# Shaping a minibinder for a bacterial oxidase family protein

The starting design is a 66-residue minibinder that lays its first helix across the strands of its target, a bacterial pyridoxamine 5'-phosphate oxidase family protein.

Target: MVELSTGECWRRLGEARIGRLAIATDHGAEVFPVNHLVRDGSVVLRSAPGTKLLELARHPDVAFEVDGRRGRRTWSVVLRGRAERMDSDIDIAESGVRGLRTDHPGEKFNYVRIRPDEVSGRRFDG

Starting binder: MSKRERALAAIIIIAAFRIVLRHGLDFEDFYKIASSFGFPAFSKLSKEEYKRLFEDAKKRRPFFDF

This is the structural model for those sequences.
Amino acid sequence: MVELSTGECWRRLGEARIGRLAIATDHGAEVFPVNHLVRDGSVVLRSAPGTKLLELARHPDVAFEVDGRRGRRTWSVVLRGRAERMDSDIDIAESGVRGLRTDHPGEKFNYVRIRPDEVSGRRFDG
Amino acid sequence: MSKRERALAAIIIIAAFRIVLRHGLDFEDFYKIASSFGFPAFSKLSKEEYKRLFEDAKKRRPFFDF
């Protein structure tokens, strides 16, 4: 297992289109797949409806994980940060987050920005 | 640990366990991955405490495997 540079971590985050958001709840931690994009040194995403925003307001520390392949090698990147609801229509429009694909068309979603605290990545060499 | 630190530790454990699950890795790799996040309060955990967290995550696997 080889560590990725910070620059490689951000390239991988930007190339992946689906990641996994891990959040804390009053009943433990939960993880969900979400579509995301990288904008202005942050991860922006569309979250599941209502109840997850309440948990994020209570527990804003989150992890966001993406993984994939480059050639015959697999890699994984985890970003640790703080989540905040995107409330401004201008911020939402400028981020491009409304253009994200969804597995649940027609559902109303809340938009979230993750401000990074730390990013780390690894590559699995055989 | 504070309430915030416990929440963050739980999140890091899930992220590390998910990596282990997707790549067919073991506890030693879980320990390396989880400890690599550089969270100061998390560095206070012994390897034995990491082992307990790993085994607890295995019991809850259906909630993390998607």
């Amino acid at each position: 297992m080889v560590e990725l540079s910070t620059g490689e971590c951000w390239r991988r985050l930007g190339e992946a289109r689906i990641g996994r958001l891990a959040i804390a709840t009053d009943h433990g931690a939960e993880v969900f797949p979400v579509n995301h994009l990288v904008r202005d040194g942050s991860v922006v995403l569309r979250s599941a409806p209502g109840t997850k925003l309440l948990e994020l307001a209570r527990h804003p520390d989150v992890a966001f994980e993406v993984d994939g392949r480059r050639g015959r090698r697999t890699w994984s990147v985890v970003l640790r940060g703080r989540a905040e609801r995107m409330d401004s229509d201008i911020d939402i429009a400028e981020s491009g987050v409304r253009g994200l694909r969804t597995d649940h068309p027609g559902e109303k979603f809340n938009y979230v920005r993750i401000r990074p605290d730390e990013v780390s990545g690894r590559r699995f060499d055989g | 640990m504070s309430k915030r630190e416990r929440a963050l530790a739980a999140i890091i454990i899930i992220a590390a366990f998910r990596i282990v699950l997707r790549h067919g890795l073991d506890f030693e790799d879980f320990y390396k991955i989880a400890s690599s996040f550089g969270f100061p309060a998390f560095s206070k955990l012994s390897k034995e405490e990491y082992k307990r967290l790993f085994e607890d995550a295995k019991k809850r696997r259906p909630f993390f495997d998607f």

Along that helix, binder I11 and I14 cover target A22, A63 and V31, while binder R4 pairs with target D61 and binder R18 and R22 with target D67. A second helix, loops and the tail add further contacts. All structures and outcomes here come from computation, not measurement. Each step alters the template, meaning the best design so far.

## 1. R18Q and I33Q

Binder R18 forms a salt bridge with target D67 beside target R20, and binder I33 touches target M1. What do R18Q and I33Q do to the predicted strength of the complex?

They weaken it, so the template stays. The variant cannot be placed reliably. Losing the salt bridge may matter, but either substitution could be responsible.

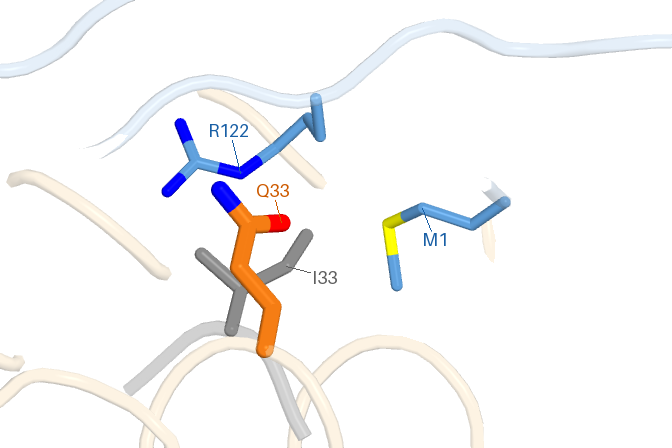
I33Q overlaid on the earlier pose near target M1 and R122, with the old side chain gray, the new one orange and target residues blue. These views use one predicted model apiece and draw its polar contacts as dashes; only those that persist from model to model count as bonds in the text.

## 2. I14Y and R18E

Binder I14 rests on target V31, and binder R18 pairs with target D67. Are I14Y and R18E harmful or helpful to the modelled complex?

Harmful, and both are dropped. No dependable pose emerges. Glutamate might repel target D67, or tyrosine might fit poorly.

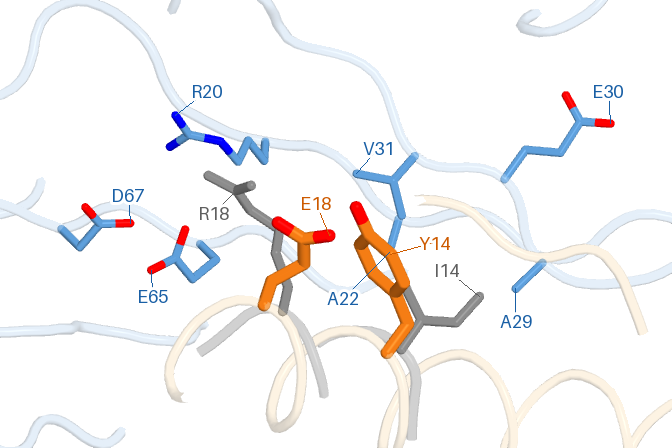
I14Y and R18E near target R20, V31, E65 and D67.

## 3. R22Y

Binder R22 also makes a salt bridge with target D67. Does R22Y do anything to predicted binding?

Yes, it strengthens it greatly and enters the template. Y22 lies against target R69, G71 and T74 and hydrogen-bonds to the G71 backbone, while binder R18 gains packing against target D67. A ring with a polar tip apparently serves this patch better than a second positive charge.

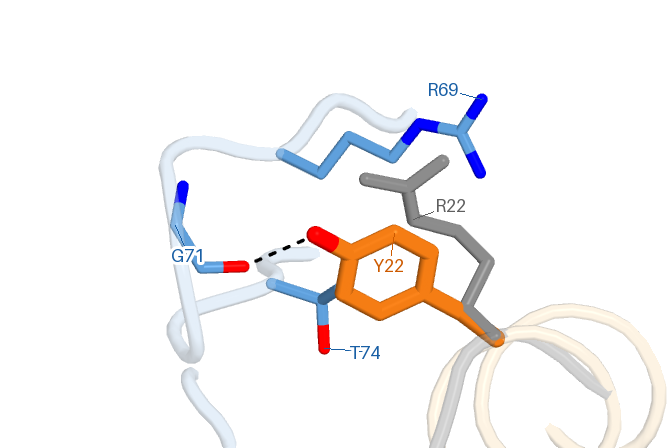
R22Y near target R69, G71 and T74, with the old binder overlaid on the new pose.

## 4. A7V and L25W

Binder A7 touches target A22 and I23, and binder loop residue L25 meets target F124. What do A7V and L25W do to the complex's computed strength?

They raise it, and both are kept. V7 additionally reaches target A24, V62 and A63, while W25 stays on target F124. Valine plausibly fills spare nonpolar space, though its effect is not isolated. The gain comes despite a lost salt bridge between binder K3 and target D26.

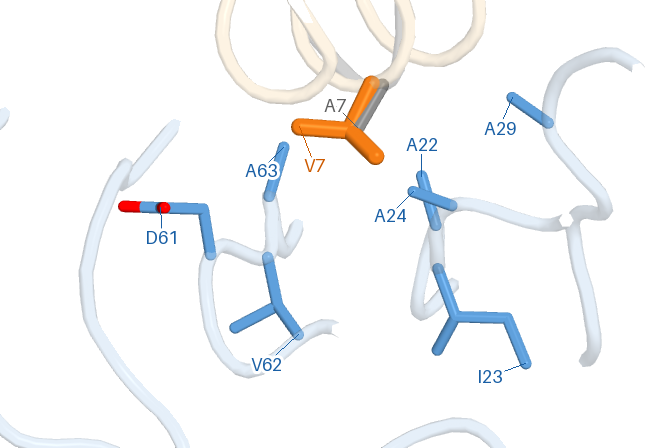
A7V among target A22, I23, A24, V62 and A63.

## 5. I11A

Binder I11, midway along the first helix, presses on target R20, A22, A63 and E65. Is I11A predicted to harm or help the complex?

It helps and is carried forward. A11 only grazes the target, but binder R6 gains contact with target H27, and binder R18 with target D67. A smaller side chain may let the helix settle more comfortably.

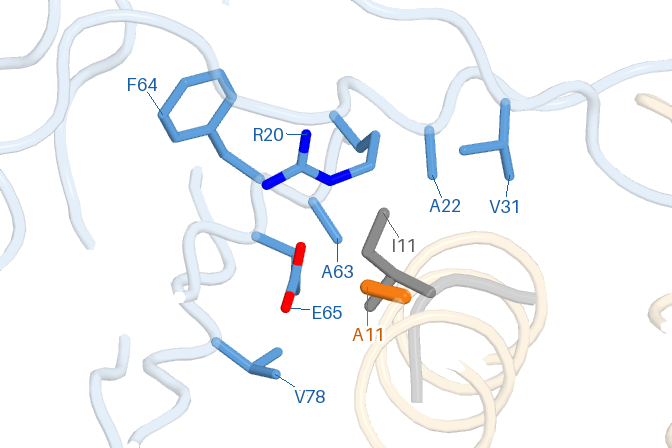
I11A facing target R20, A22, A63, E65 and V78.

## 6. H23R

At the first helix's end, binder H23 touches and hydrogen-bonds to target T74. Does H23R affect modelled binding at all?

Yes, it weakens it, so histidine stays. R23 lies against target F124 instead. The lost hydrogen bond probably outweighs the contacts gained by binder I19 and Y22.

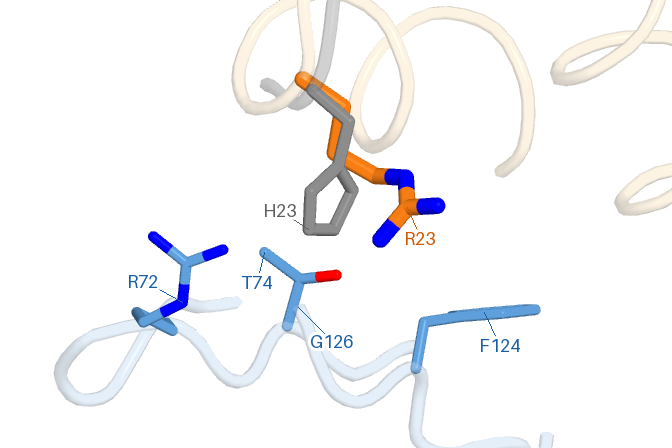
H23R near target R72, T74, F124 and G126.

## 7. I33L

Binder I33, in the second helix, now rests on target F124. What does I33L do to the expected strength of the complex?

It weakens it sharply and is discarded. L33 still touches target F124, while binder R6 loses its hydrogen bond to the target T25 backbone and its contact with target H27. Side-chain branching may matter, but the local contacts do not explain so large a loss.

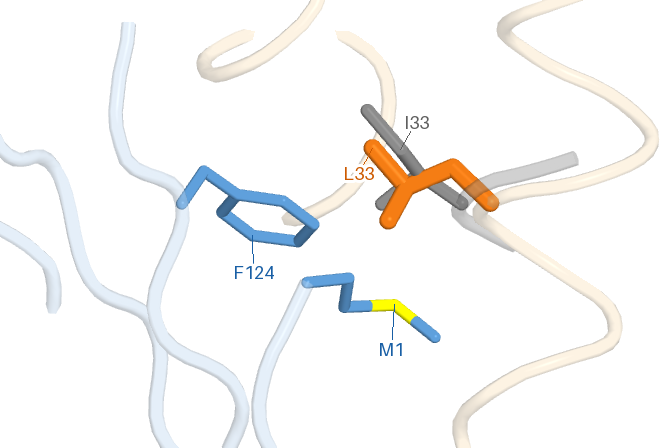
I33L beside target M1 and F124.

## 8. A11V and I14Y

Binder A11 skims target A22, A63, E65 and V78, and binder I14 sits on target V31. Are A11V and I14Y harmful or helpful in the prediction?

Very harmful, and neither is kept. V11 packs against the residues that alanine skimmed, and Y14 adds target R20. Extra bulk may prop the helix up, consistent with step 5, although the two effects cannot be separated.

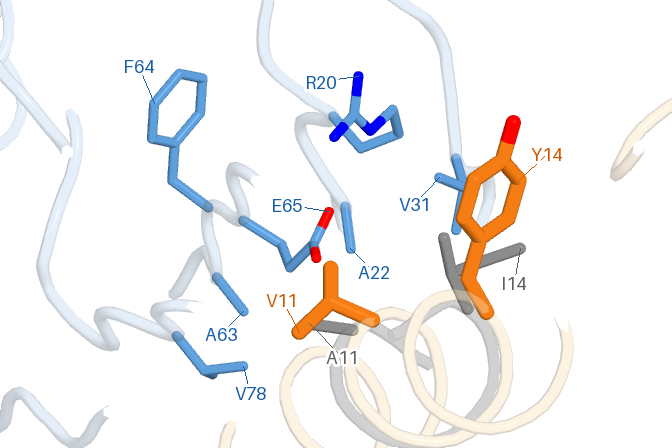
A11V and I14Y against target R20, A22, V31, A63 and V78.

## 9. L8R

Binder L8, on the first helix, leans on target R80. Does L8R make any difference to computed binding?

Yes, it weakens it, leaving the template unchanged. R8 gains a salt bridge with target E118 but remains against target R80. Placing two positive groups together may cost more than the bridge returns.

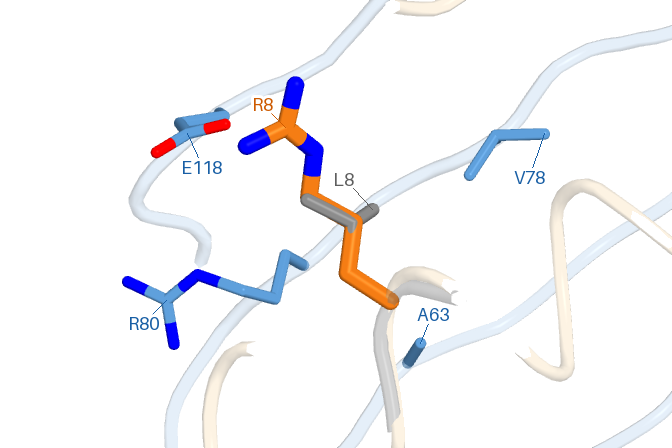
L8R near target R80 and E118.

## 10. I14F and F37L

Binder I14 contacts target V31, while binder loop residue F37 covers target V78, S120 and R122. What do I14F and F37L do to the complex's predicted strength?

They lower it greatly and are dropped. F14 adds target R20, and L37 retains only target R122. Either crowding by the new ring or reduced loop packing could be the cause.

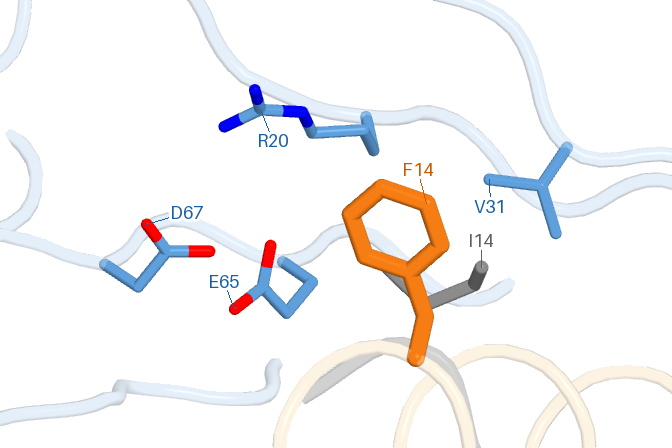
I14F near target R20, V31, E65 and D67.

## 11. A10Y and D65L

Binder A10 brushes target A22, A29 and V31, and binder D65, in the tail strand, lightly meets target H27 and G28. Do A10Y and D65L harm or help the modelled complex?

They harm it, so the template stands. Y10 rests on target A29, and L65 finds no lasting partner. Tyrosine may be too large here, or leucine may be left exposed.

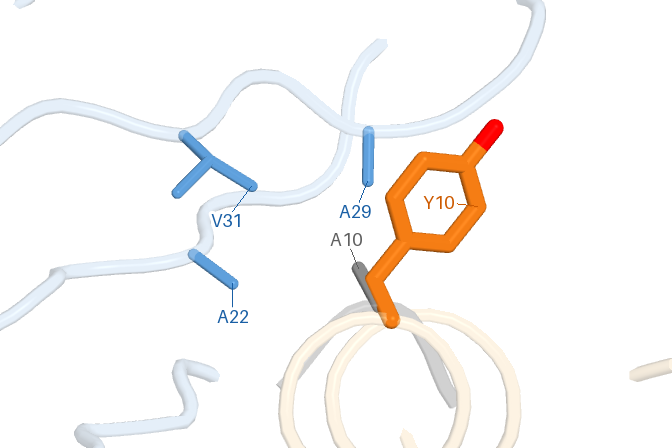
A10Y beside target A22, A29 and V31.

## 12. L8E and F37S

Binder L8 touches target R80, and binder F37 spans target V78, S120 and R122. Do L8E and F37S do anything to predicted binding?

Yes, they strengthen it, and both join the template. E8 forms a salt bridge with target R80 despite the nearby target E118, while S37 only grazes target S120 and R122. Together with step 9, this suggests that complementing target R80 matters, though serine may contribute. The ring at binder position 37 appears dispensable, which casts suspicion on I14F in step 10.

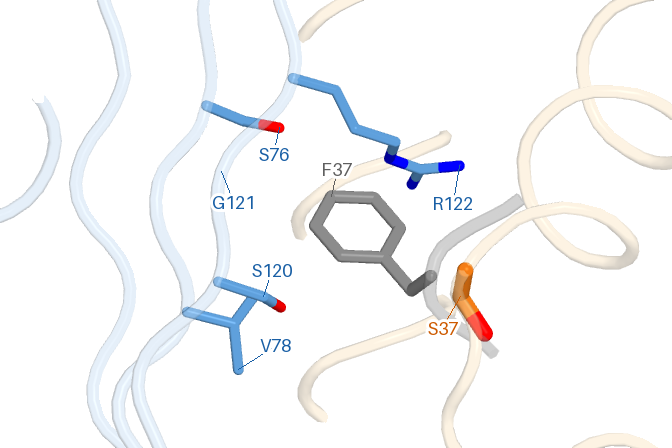
F37S near target V78, S120 and R122.

## 13. R4K and I14V

Binder R4 contacts target D61 and R80, and binder I14 now reaches target R20, V31 and E65. What do R4K and I14V do to the complex's computed strength?

They reduce it steeply, and neither is retained. K4 packs only against target D61, still near the positive target R80, and V14 keeps only target V31. Both shorter side chains give up packing, which may explain the loss.

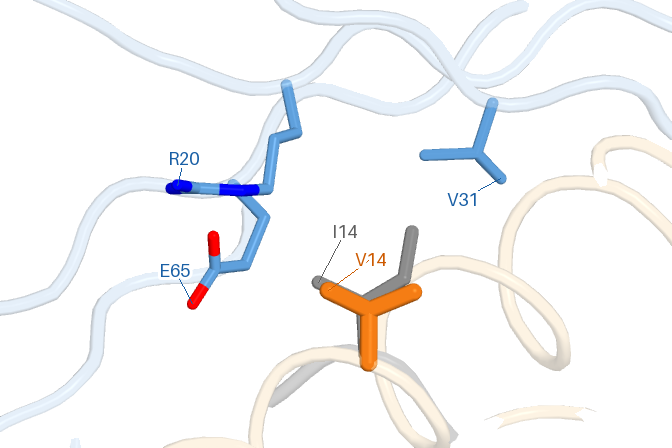
I14V near target R20, V31 and E65.

## 14. V7Y and S36D

Binder V7 nestles between target A22–A24 and D61–A63, while binder S36, in the second helix, hydrogen-bonds to target R122. Are V7Y and S36D expected to be harmful or helpful?

Severely harmful, and both are set aside. The variant has no trustworthy pose. Tyrosine probably overfills valine's site, though aspartate may share the blame.

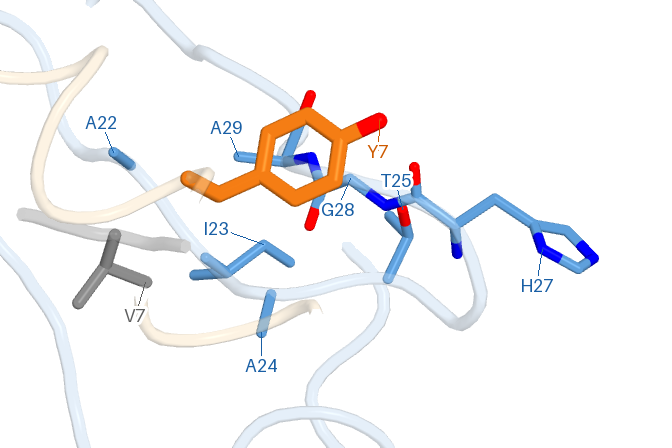
V7Y overlaid on the earlier pose near target A22, I23 and A24.

## 15. K3N and F66L

Binder K3 touches target A24 and H59. At the other end, binder F66 meets target G28 and shares a backbone hydrogen bond with target H27. Do K3N and F66L change modelled binding at all?

Not really, so the template is retained. N3 keeps lysine's contacts and adds a hydrogen bond to target H59, while L66 preserves phenylalanine's. The tail may tolerate the swap because its hydrogen bond uses only backbone atoms.

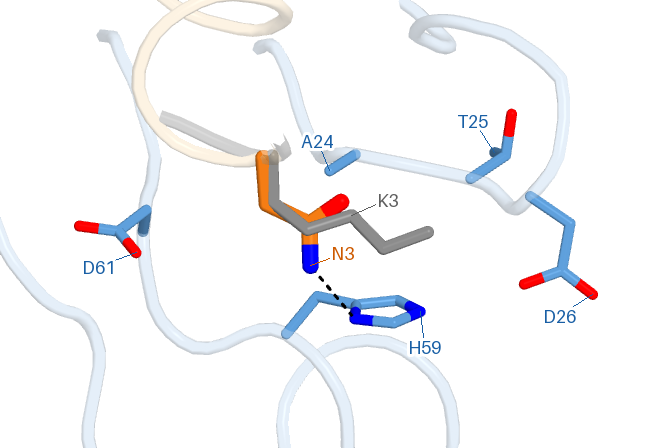
K3N near target A24, D26 and H59.

## 16. V7F and F39M

Binder V7 occupies the site around target A22, A24 and A63, and binder loop residue F39 rests on target V78. What do V7F and F39M do to the predicted strength of the complex?

They weaken it greatly and are discarded. With no reliable pose, the new contacts are unknown. Another failure with a ring at position 7 suggests a size limit, but F39M is not cleared.

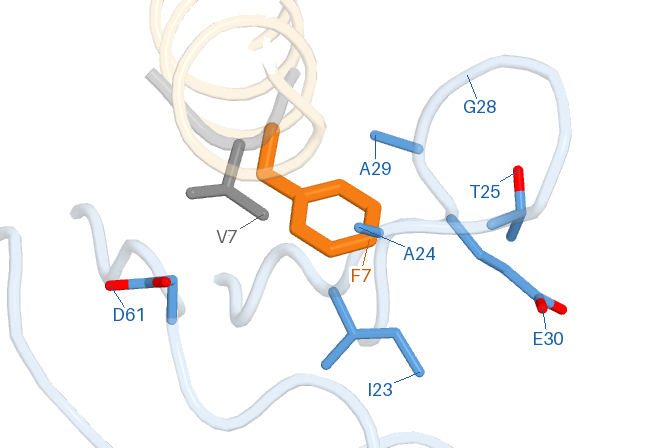
V7F overlaid on the earlier pose near target I23, A24 and D61.

## 17. H23R

Binder H23 still hydrogen-bonds to target T74. With E8 and S37 now in the template, is H23R harmful or helpful to the computed complex?

Strongly harmful, so histidine remains. R23 touches target F124 and hydrogen-bonds to the target G126 backbone, while binder P62 loses its backbone bond to target V31. Both tests of this substitution sacrifice the bond to target T74, suggesting that arginine's new contacts cannot replace it.

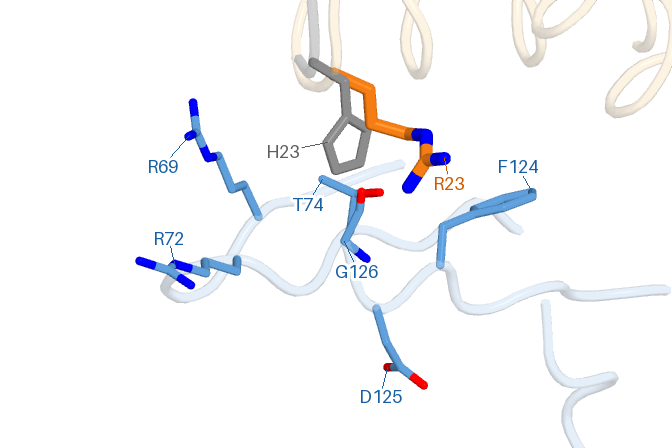
H23R among target T74, F124, D125 and G126.

## What this target wants

The best design comes from step 12. It carries A7V, L8E, I11A, R22Y, L25W and F37S, and is predicted to bind far better than the start, with a confidently modelled interface.

Final binder: MSKRERVEAAAIIIAAFRIVLYHGWDFEDFYKIASSSGFPAFSKLSKEEYKRLFEDAKKRRPFFDF

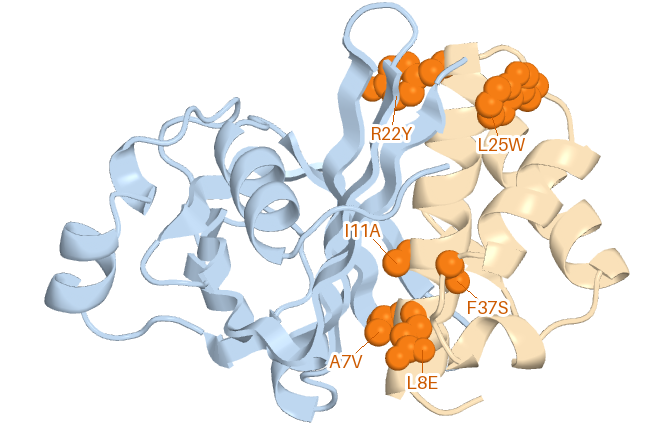
The final complex, with the target pale blue, the binder pale orange and side chains that differ from the start as orange spheres.

The predictions favor a first helix whose side chains are closely sized to the target's strands. Single substitutions support a small alanine at binder position 11, tyrosine at 22 against target R69 and T74, and histidine at 23 bonding to target T74. Paired substitutions suggest, less firmly, valine at 7, isoleucine at 14, glutamate at 8 opposite target R80, and arginine at 18 opposite target D67.

Beyond that helix, the predictions favor isoleucine at binder position 33 against target F124. Binder S36 hydrogen-bonds to target R122, and the tail pairs its backbone with target H27, A29 and V31.

They disfavor arginine at binder positions 8 and 23, leucine at 33 and, on paired evidence only, aromatic rings at 7 or 14 and a shorter side chain at 14.